Interviewer: The starting design is an 87-residue minibinder against a DUF6854 domain-containing protein from Reyranella.

The target sequence is: MTVTVVTRWTTPDAAASTAIAKRSKALWMKNGALDVRLNQIFTGPDTGNWLFIVVFADMAAYAKSFSTVSGSPDLQALLAENAKVGAVMHERMLLVGADI

The binder starts as: DALYNFFIEVQKAFLNLLASDEFGDNFDFNDPKQTKKVKKKLKKFIKKLKDGTDDPEVKKEAKKLIKLLDTKSLQEVAYFIFNFPFQ

The predicted pose of the binder on its target:
């Protein structure tokens, strides 16, 4: 069953944050992600916030990827750039896919 | 940062417990036998980190997490662990 990791962000600079997200996508895709998406919430609560979405084949794939990426200098540099821009992560959700 | 690294290590340990082959195809958060087992193993891991550090802030946070594991559901503790705002 797939595991999807969703982080919800605000940013005062969408262009800068989108460029950082593109580099973050490359990092996660290099480290076991099946897909990475960046969506802006169009309606509902938190309209205008951003969702950075990363998909893994299963929990084991995510656990392995997280172990490699979470402490890496590359991720730390991207997090530092996000902080410089004023981007703020508000929430992280782990989703387990249903077989449909 | 010692506190950041503590939370990263706890997140890694938690994910590895959830990915364990002993739960078959998927860990089931609705199965109290499985959730109790993960809470016990995670608590043991956090205690090892607490006893292995001299950093008083890490010791303090480790004690808080151990208490949460004793008093809250695994899902509630997971939310705290994965949403630590040190980023």

How does it sit?

Designer: All structures and binding outcomes here are computed, and none is measured. Binder helix 1 lies along a target helix: Ile8 meets the target's Ser70, Gln11 and Lys12 its Phe66, Leu15 its Tyr62, Ala63 and Phe66, and Leu18 and Ala19 its Met59. Binder Tyr4 hydrogen-bonds to target Gln76. Helix 4 meets a target strand, with binder Tyr79 hydrogen-bonded to target Glu91, and binder Phe82 and Asn83 to target Arg92. This design is the initial template, meaning the best so far, from which each candidate is made.

Interviewer: Binder Asn26 sits in a loop against target Met1. What does the substitution N26L do?

Designer: Computed binding goes down, so the template stays. Leucine still touches target Met1, while binder Tyr79 loses its hydrogen bond to target Glu91. The local contact doesn't explain the drop.

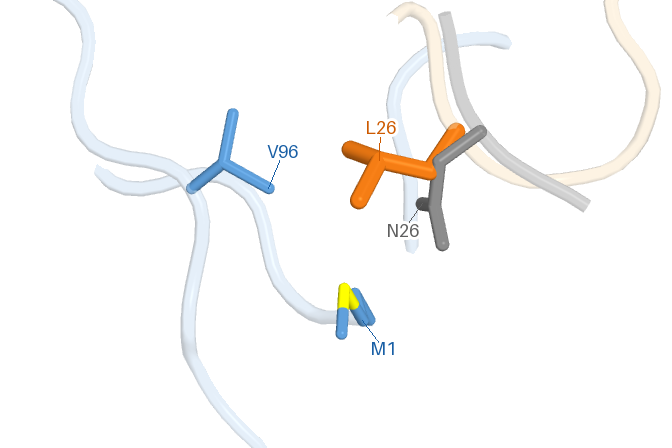
N26L near target Met1 and Val96, with the old side chain gray, the new one orange and target residues blue. These views use one predicted model apiece and draw its polar contacts as dashes; some don't hold up in repeat predictions, and the text doesn't count them.

Interviewer: In binder helix 4, Asn83 touches target Glu91 and Arg92 and hydrogen-bonds to the latter's backbone. What about N83D?

Designer: It is predicted to be deleterious. Aspartate makes no lasting contact, binder Tyr79 loses its bond to target Glu91, and binder Phe82 leaves target Leu94. Aspartate lacks the amide that can donate a hydrogen bond, and the nearby glutamate may also repel it.

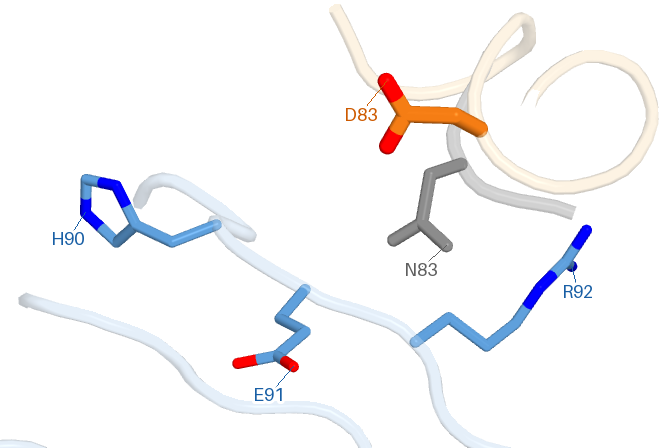
N83D beside target His90, Glu91 and Arg92.

Interviewer: Gln11, in binder helix 1, rests against target Phe66. How does Q11E fare?

Designer: Computed binding goes up, and this becomes the template. Glutamate stays against target Phe66 and adds a salt bridge to target Arg92, while binder Ile8 also reaches that phenylalanine. The likely benefit is a complementary charge with little change in shape.

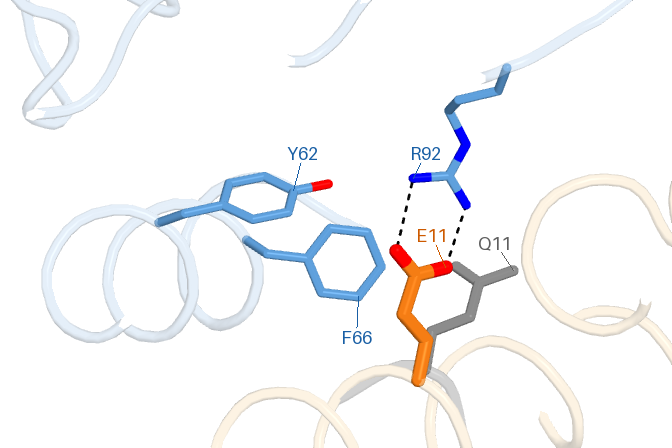
Q11E with target Tyr62, Phe66 and Arg92.

Interviewer: Phe82, in binder helix 4, contacts target Arg92 and Leu94, and its backbone hydrogen-bonds to that arginine. What happens with F82M?

Designer: The substitution is predicted to be beneficial and is carried forward. Methionine preserves those interactions and also reaches target Met93. A flexible hydrophobic chain probably fits this strand better than a rigid ring.

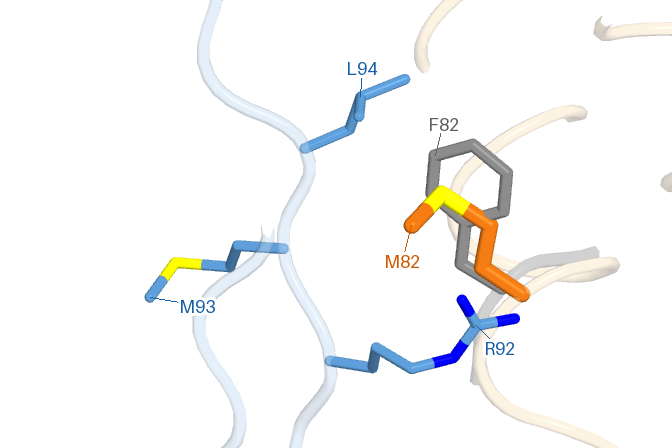
F82M against target Arg92, Met93 and Leu94.

Interviewer: Consider N26V+F86M+Q87H, all in binder loops. Asn26 touches target Met1, Phe86 lies against target Met89 and Arg92, and Gln87 only grazes target Met89. What results?

Designer: Together they send computed binding down, and none is kept. Val26 still meets target Met1, Met86 contacts target Met89, His90 and Glu91, and His87 has no persistent partner. The loss can't be assigned to any one substitution.

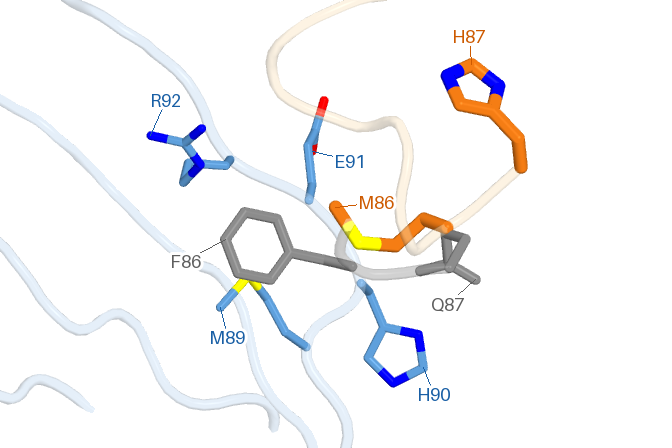
F86M and Q87H near target Met89, His90, Glu91 and Arg92, with the old binder overlaid on the new pose.

Interviewer: Binder Asn26 still touches target Met1. What does N26L do now that the template carries Q11E+F82M?

Designer: Again it is predicted to be deleterious. Leucine keeps that contact, and this time nothing is lost elsewhere, so the contacts offer no explanation. Asparagine may simply suit the loop's shape or exposure better.

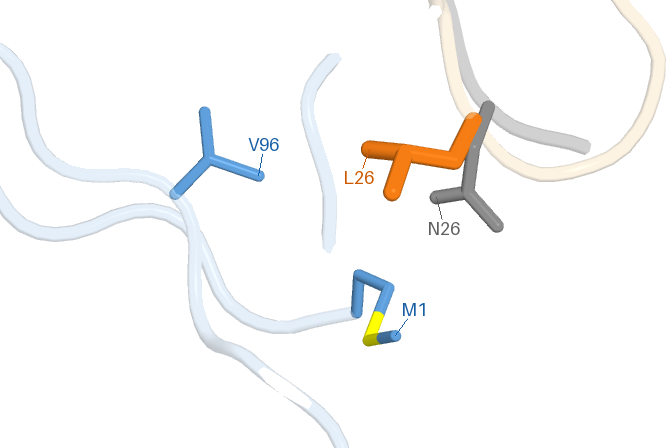
N26L with target Met1 and Val96.

Interviewer: Binder Asn83 now leans on target Arg92 and bonds to its backbone. How about N83V?

Designer: Computed binding goes down. Valine touches the arginine, but its side chain cannot hydrogen-bond. Binder Tyr79 also parts from target Glu91, and binder Met82 from target Met93. Taken with the aspartate result, this suggests that the amide holds helix 4 in place along the strand.

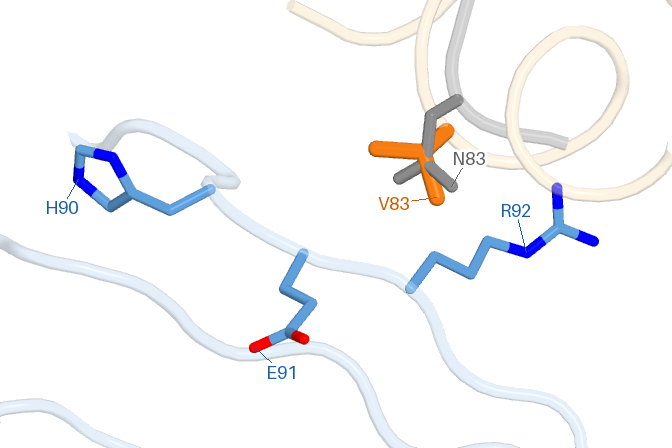
N83V beside target His90, Glu91 and Arg92.

Interviewer: Lys41, in binder helix 2, has no regular contact with the target. Does K41R matter?

Designer: It is predicted to be neutral, and the template keeps lysine. Arginine finds no partner either, and preserving the charge away from the interface presumably changes little.

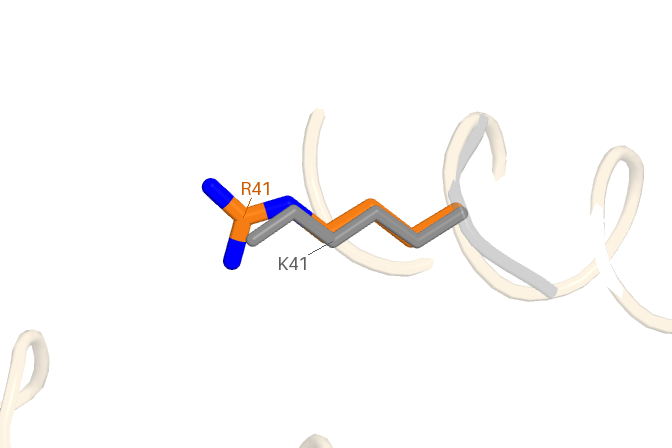
K41R, with no target residue near enough to draw.

Interviewer: Binder Glu11 touches target Phe66 and pairs with target Arg92. What if E11Q restores the original residue?

Designer: Computed binding goes down, so glutamate stays. Glutamine keeps the ring contact without the salt bridge. Binder Tyr79 loses its bond to target Glu91, and binder Met82 leaves target Met93 and Leu94. The charge pair may therefore help steady the strand contacts too.

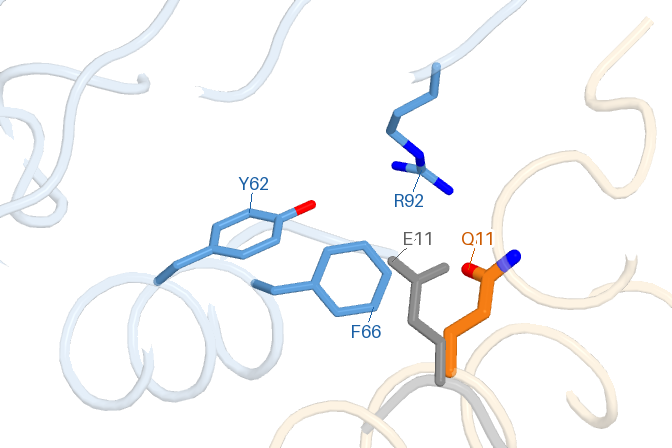
E11Q with target Tyr62, Phe66 and Arg92.

Interviewer: Leu18, in binder helix 1, sits against target Met59. What does L18V do?

Designer: Computed binding is about level, and the template is unchanged. Valine still reaches that methionine, so a smaller hydrophobic side chain seems sufficient.

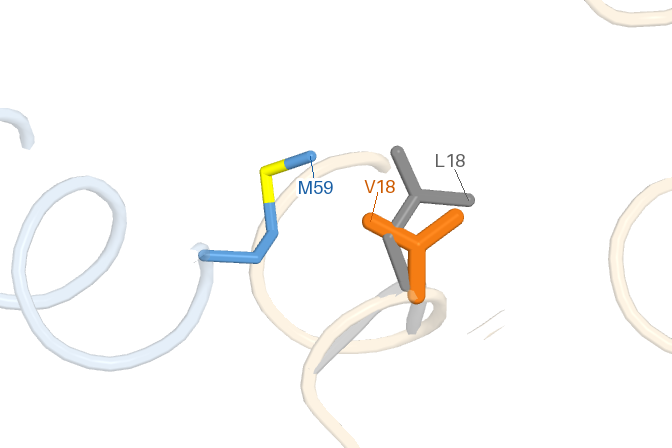
L18V next to target Met59.

Interviewer: And L18K, replacing that same leucine against target Met59?

Designer: Computed binding goes down sharply. The candidate has no reliable predicted placement on the target, so its contacts can't be described. A plausible cause is the cost of pulling a charged group out of water and into a hydrophobic contact.

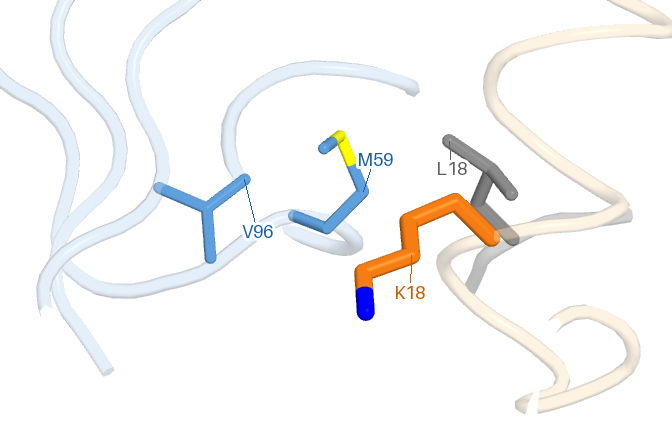
L18K with target Met59 and Val96.

Interviewer: Asp31 lies in a binder loop without a stable target contact. What comes of D31N?

Designer: This one is predicted to be neutral and isn't adopted. Asparagine doesn't engage the target either, which suggests the charge here matters little.

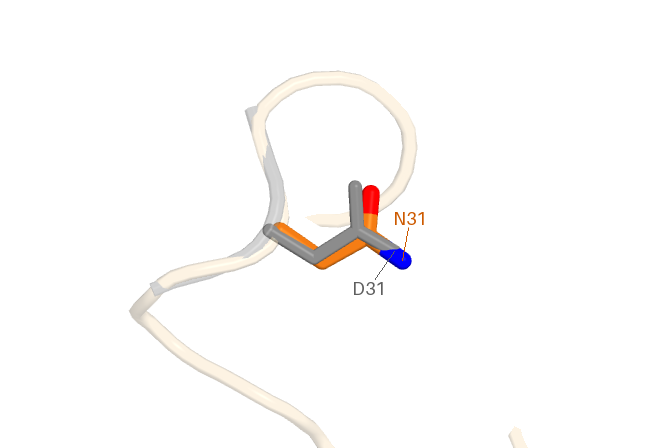
D31N, with no target residue within drawing range.

Interviewer: Back at binder Leu18 and its contact with target Met59, how does L18M compare?

Designer: There is little change in computed binding, so leucine remains. Methionine maintains the contact. Given the valine and lysine results, hydrophobic character appears to count for more here than exact shape.

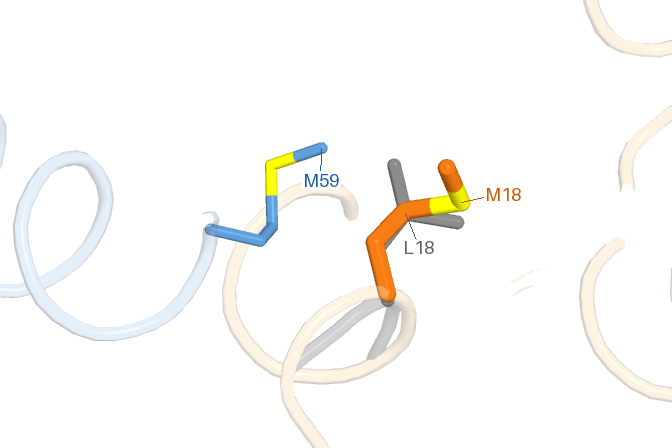
L18M next to target Met59.

Interviewer: What about E11I, at the binder glutamate that touches target Phe66 and bridges to target Arg92?

Designer: It is predicted to be deleterious. Isoleucine meets the phenylalanine but forms no salt bridge, and binder Met82 trades target Met93 and Leu94 for target Tyr62. As with glutamine, the ring contact apparently can't make up for the missing charge.

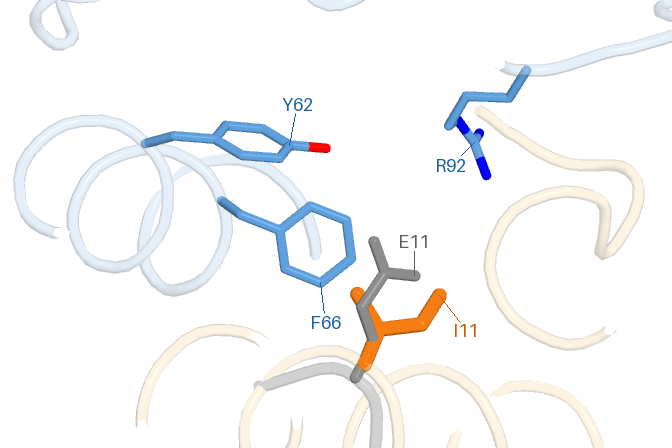
E11I with target Tyr62, Phe66 and Arg92.

Interviewer: Lys12, in binder helix 1, lies against target Phe66 and Ser67. What is the effect of K12I?

Designer: Computed binding holds roughly steady, and lysine stays. Isoleucine touches the same residues, so the contact probably depends on lysine's carbon chain more than its charge.

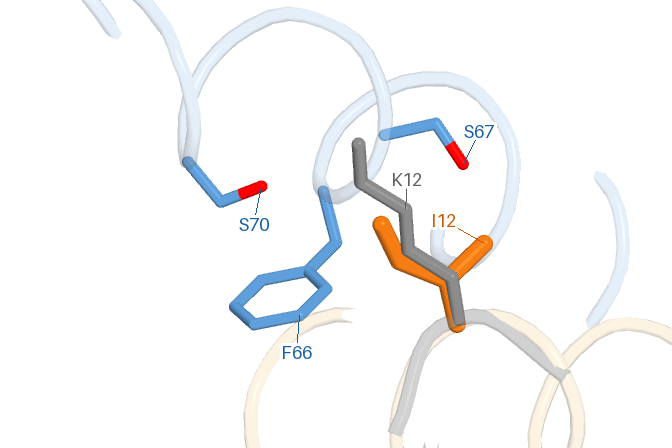
K12I near target Phe66, Ser67 and Ser70.

Interviewer: Take D25G+F29P+F86I, all in binder loops. Asp25 and Phe29 have no lasting target contacts, while Phe86 touches target Met89 and Arg92. How does this candidate do?

Designer: Computed binding goes up, making it the template. Gly25 and Pro29 also lack lasting contacts, Ile86 lies against target Met89 and Glu91, and binder Asn26 leaves target Met1. Glycine permits unusual backbone angles and proline restricts them, so the loop may settle differently, or isoleucine may fit the strand better. No candidate separates these possibilities.

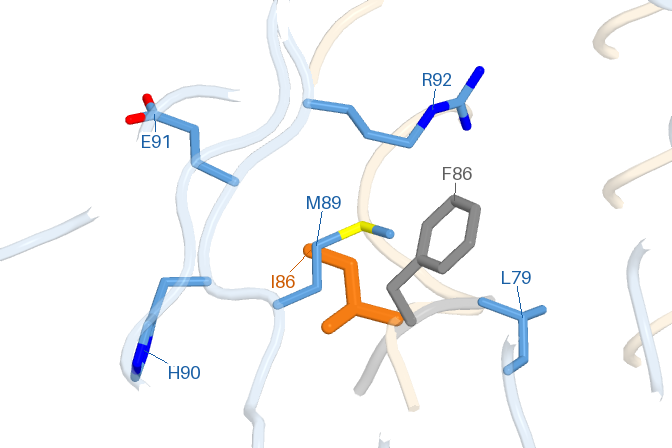
F86I with target Leu79, Met89, His90, Glu91 and Arg92.

Interviewer: In this template, Tyr4 of binder helix 1 only brushes target Gly71. What does Y4S do?

Designer: The substitution is predicted to be neutral and isn't retained. Serine makes no sustained contact. Tyrosine's starting hydrogen bond to target Gln76 is already absent, so there is probably little to lose.

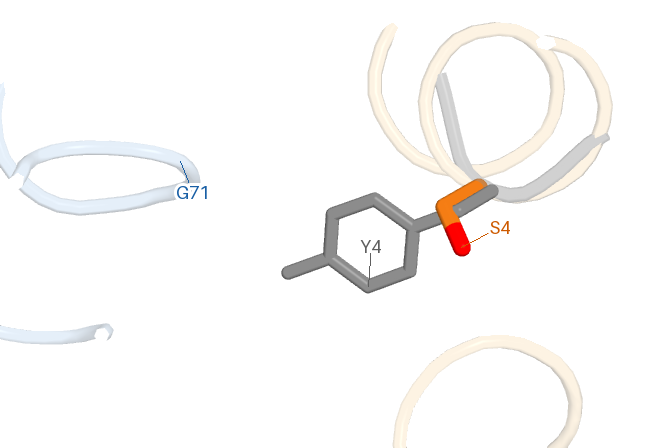
Y4S near target Gly71.

Interviewer: Which design is best overall?

Designer: The one carrying Q11E+D25G+F29P+F82M+F86I. Its computed binding is far above the starting design's, and its interface is predicted with confidence.

Its sequence is: DALYNFFIEVEKAFLNLLASDEFGGNFDPNDPKQTKKVKKKLKKFIKKLKDGTDDPEVKKEAKKLIKLLDTKSLQEVAYFIMNFPIQ

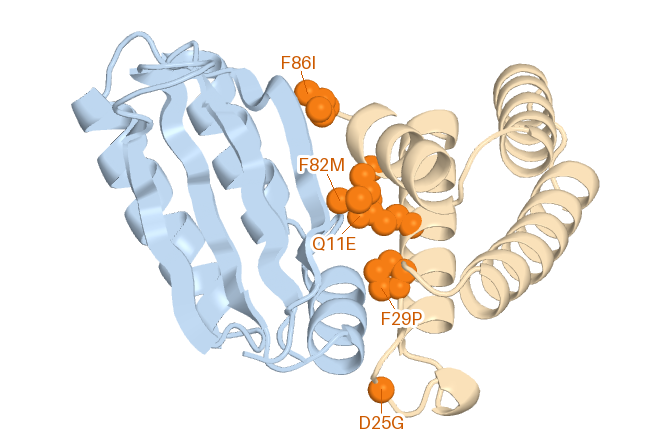
The final complex, with the target pale blue, the binder pale orange and side chains that differ from the start as orange spheres.

Interviewer: What does this target want from a binder?

Designer: The predictions favor a largely hydrophobic face against the target helix bearing Met59 and Phe66. Binder Ile8, Leu15 and Ala19 contribute to it, though none is varied here. Binder position 18 accepts leucine, valine or methionine, and position 12 either lysine or isoleucine. At position 11 they favor glutamate, which touches target Phe66 while pairing with target Arg92.

Along the target strand, they favor flexible methionine over phenylalanine at binder position 82 and asparagine's amide at 83, with binder Tyr79 hydrogen-bonded to target Glu91. Binder Ile86 is supported only in combination with Gly25 and Pro29. They argue against removing the binder's charge at 11, placing aspartate or valine at 83 or leucine at 26, and above all putting lysine at 18, opposite target Met59.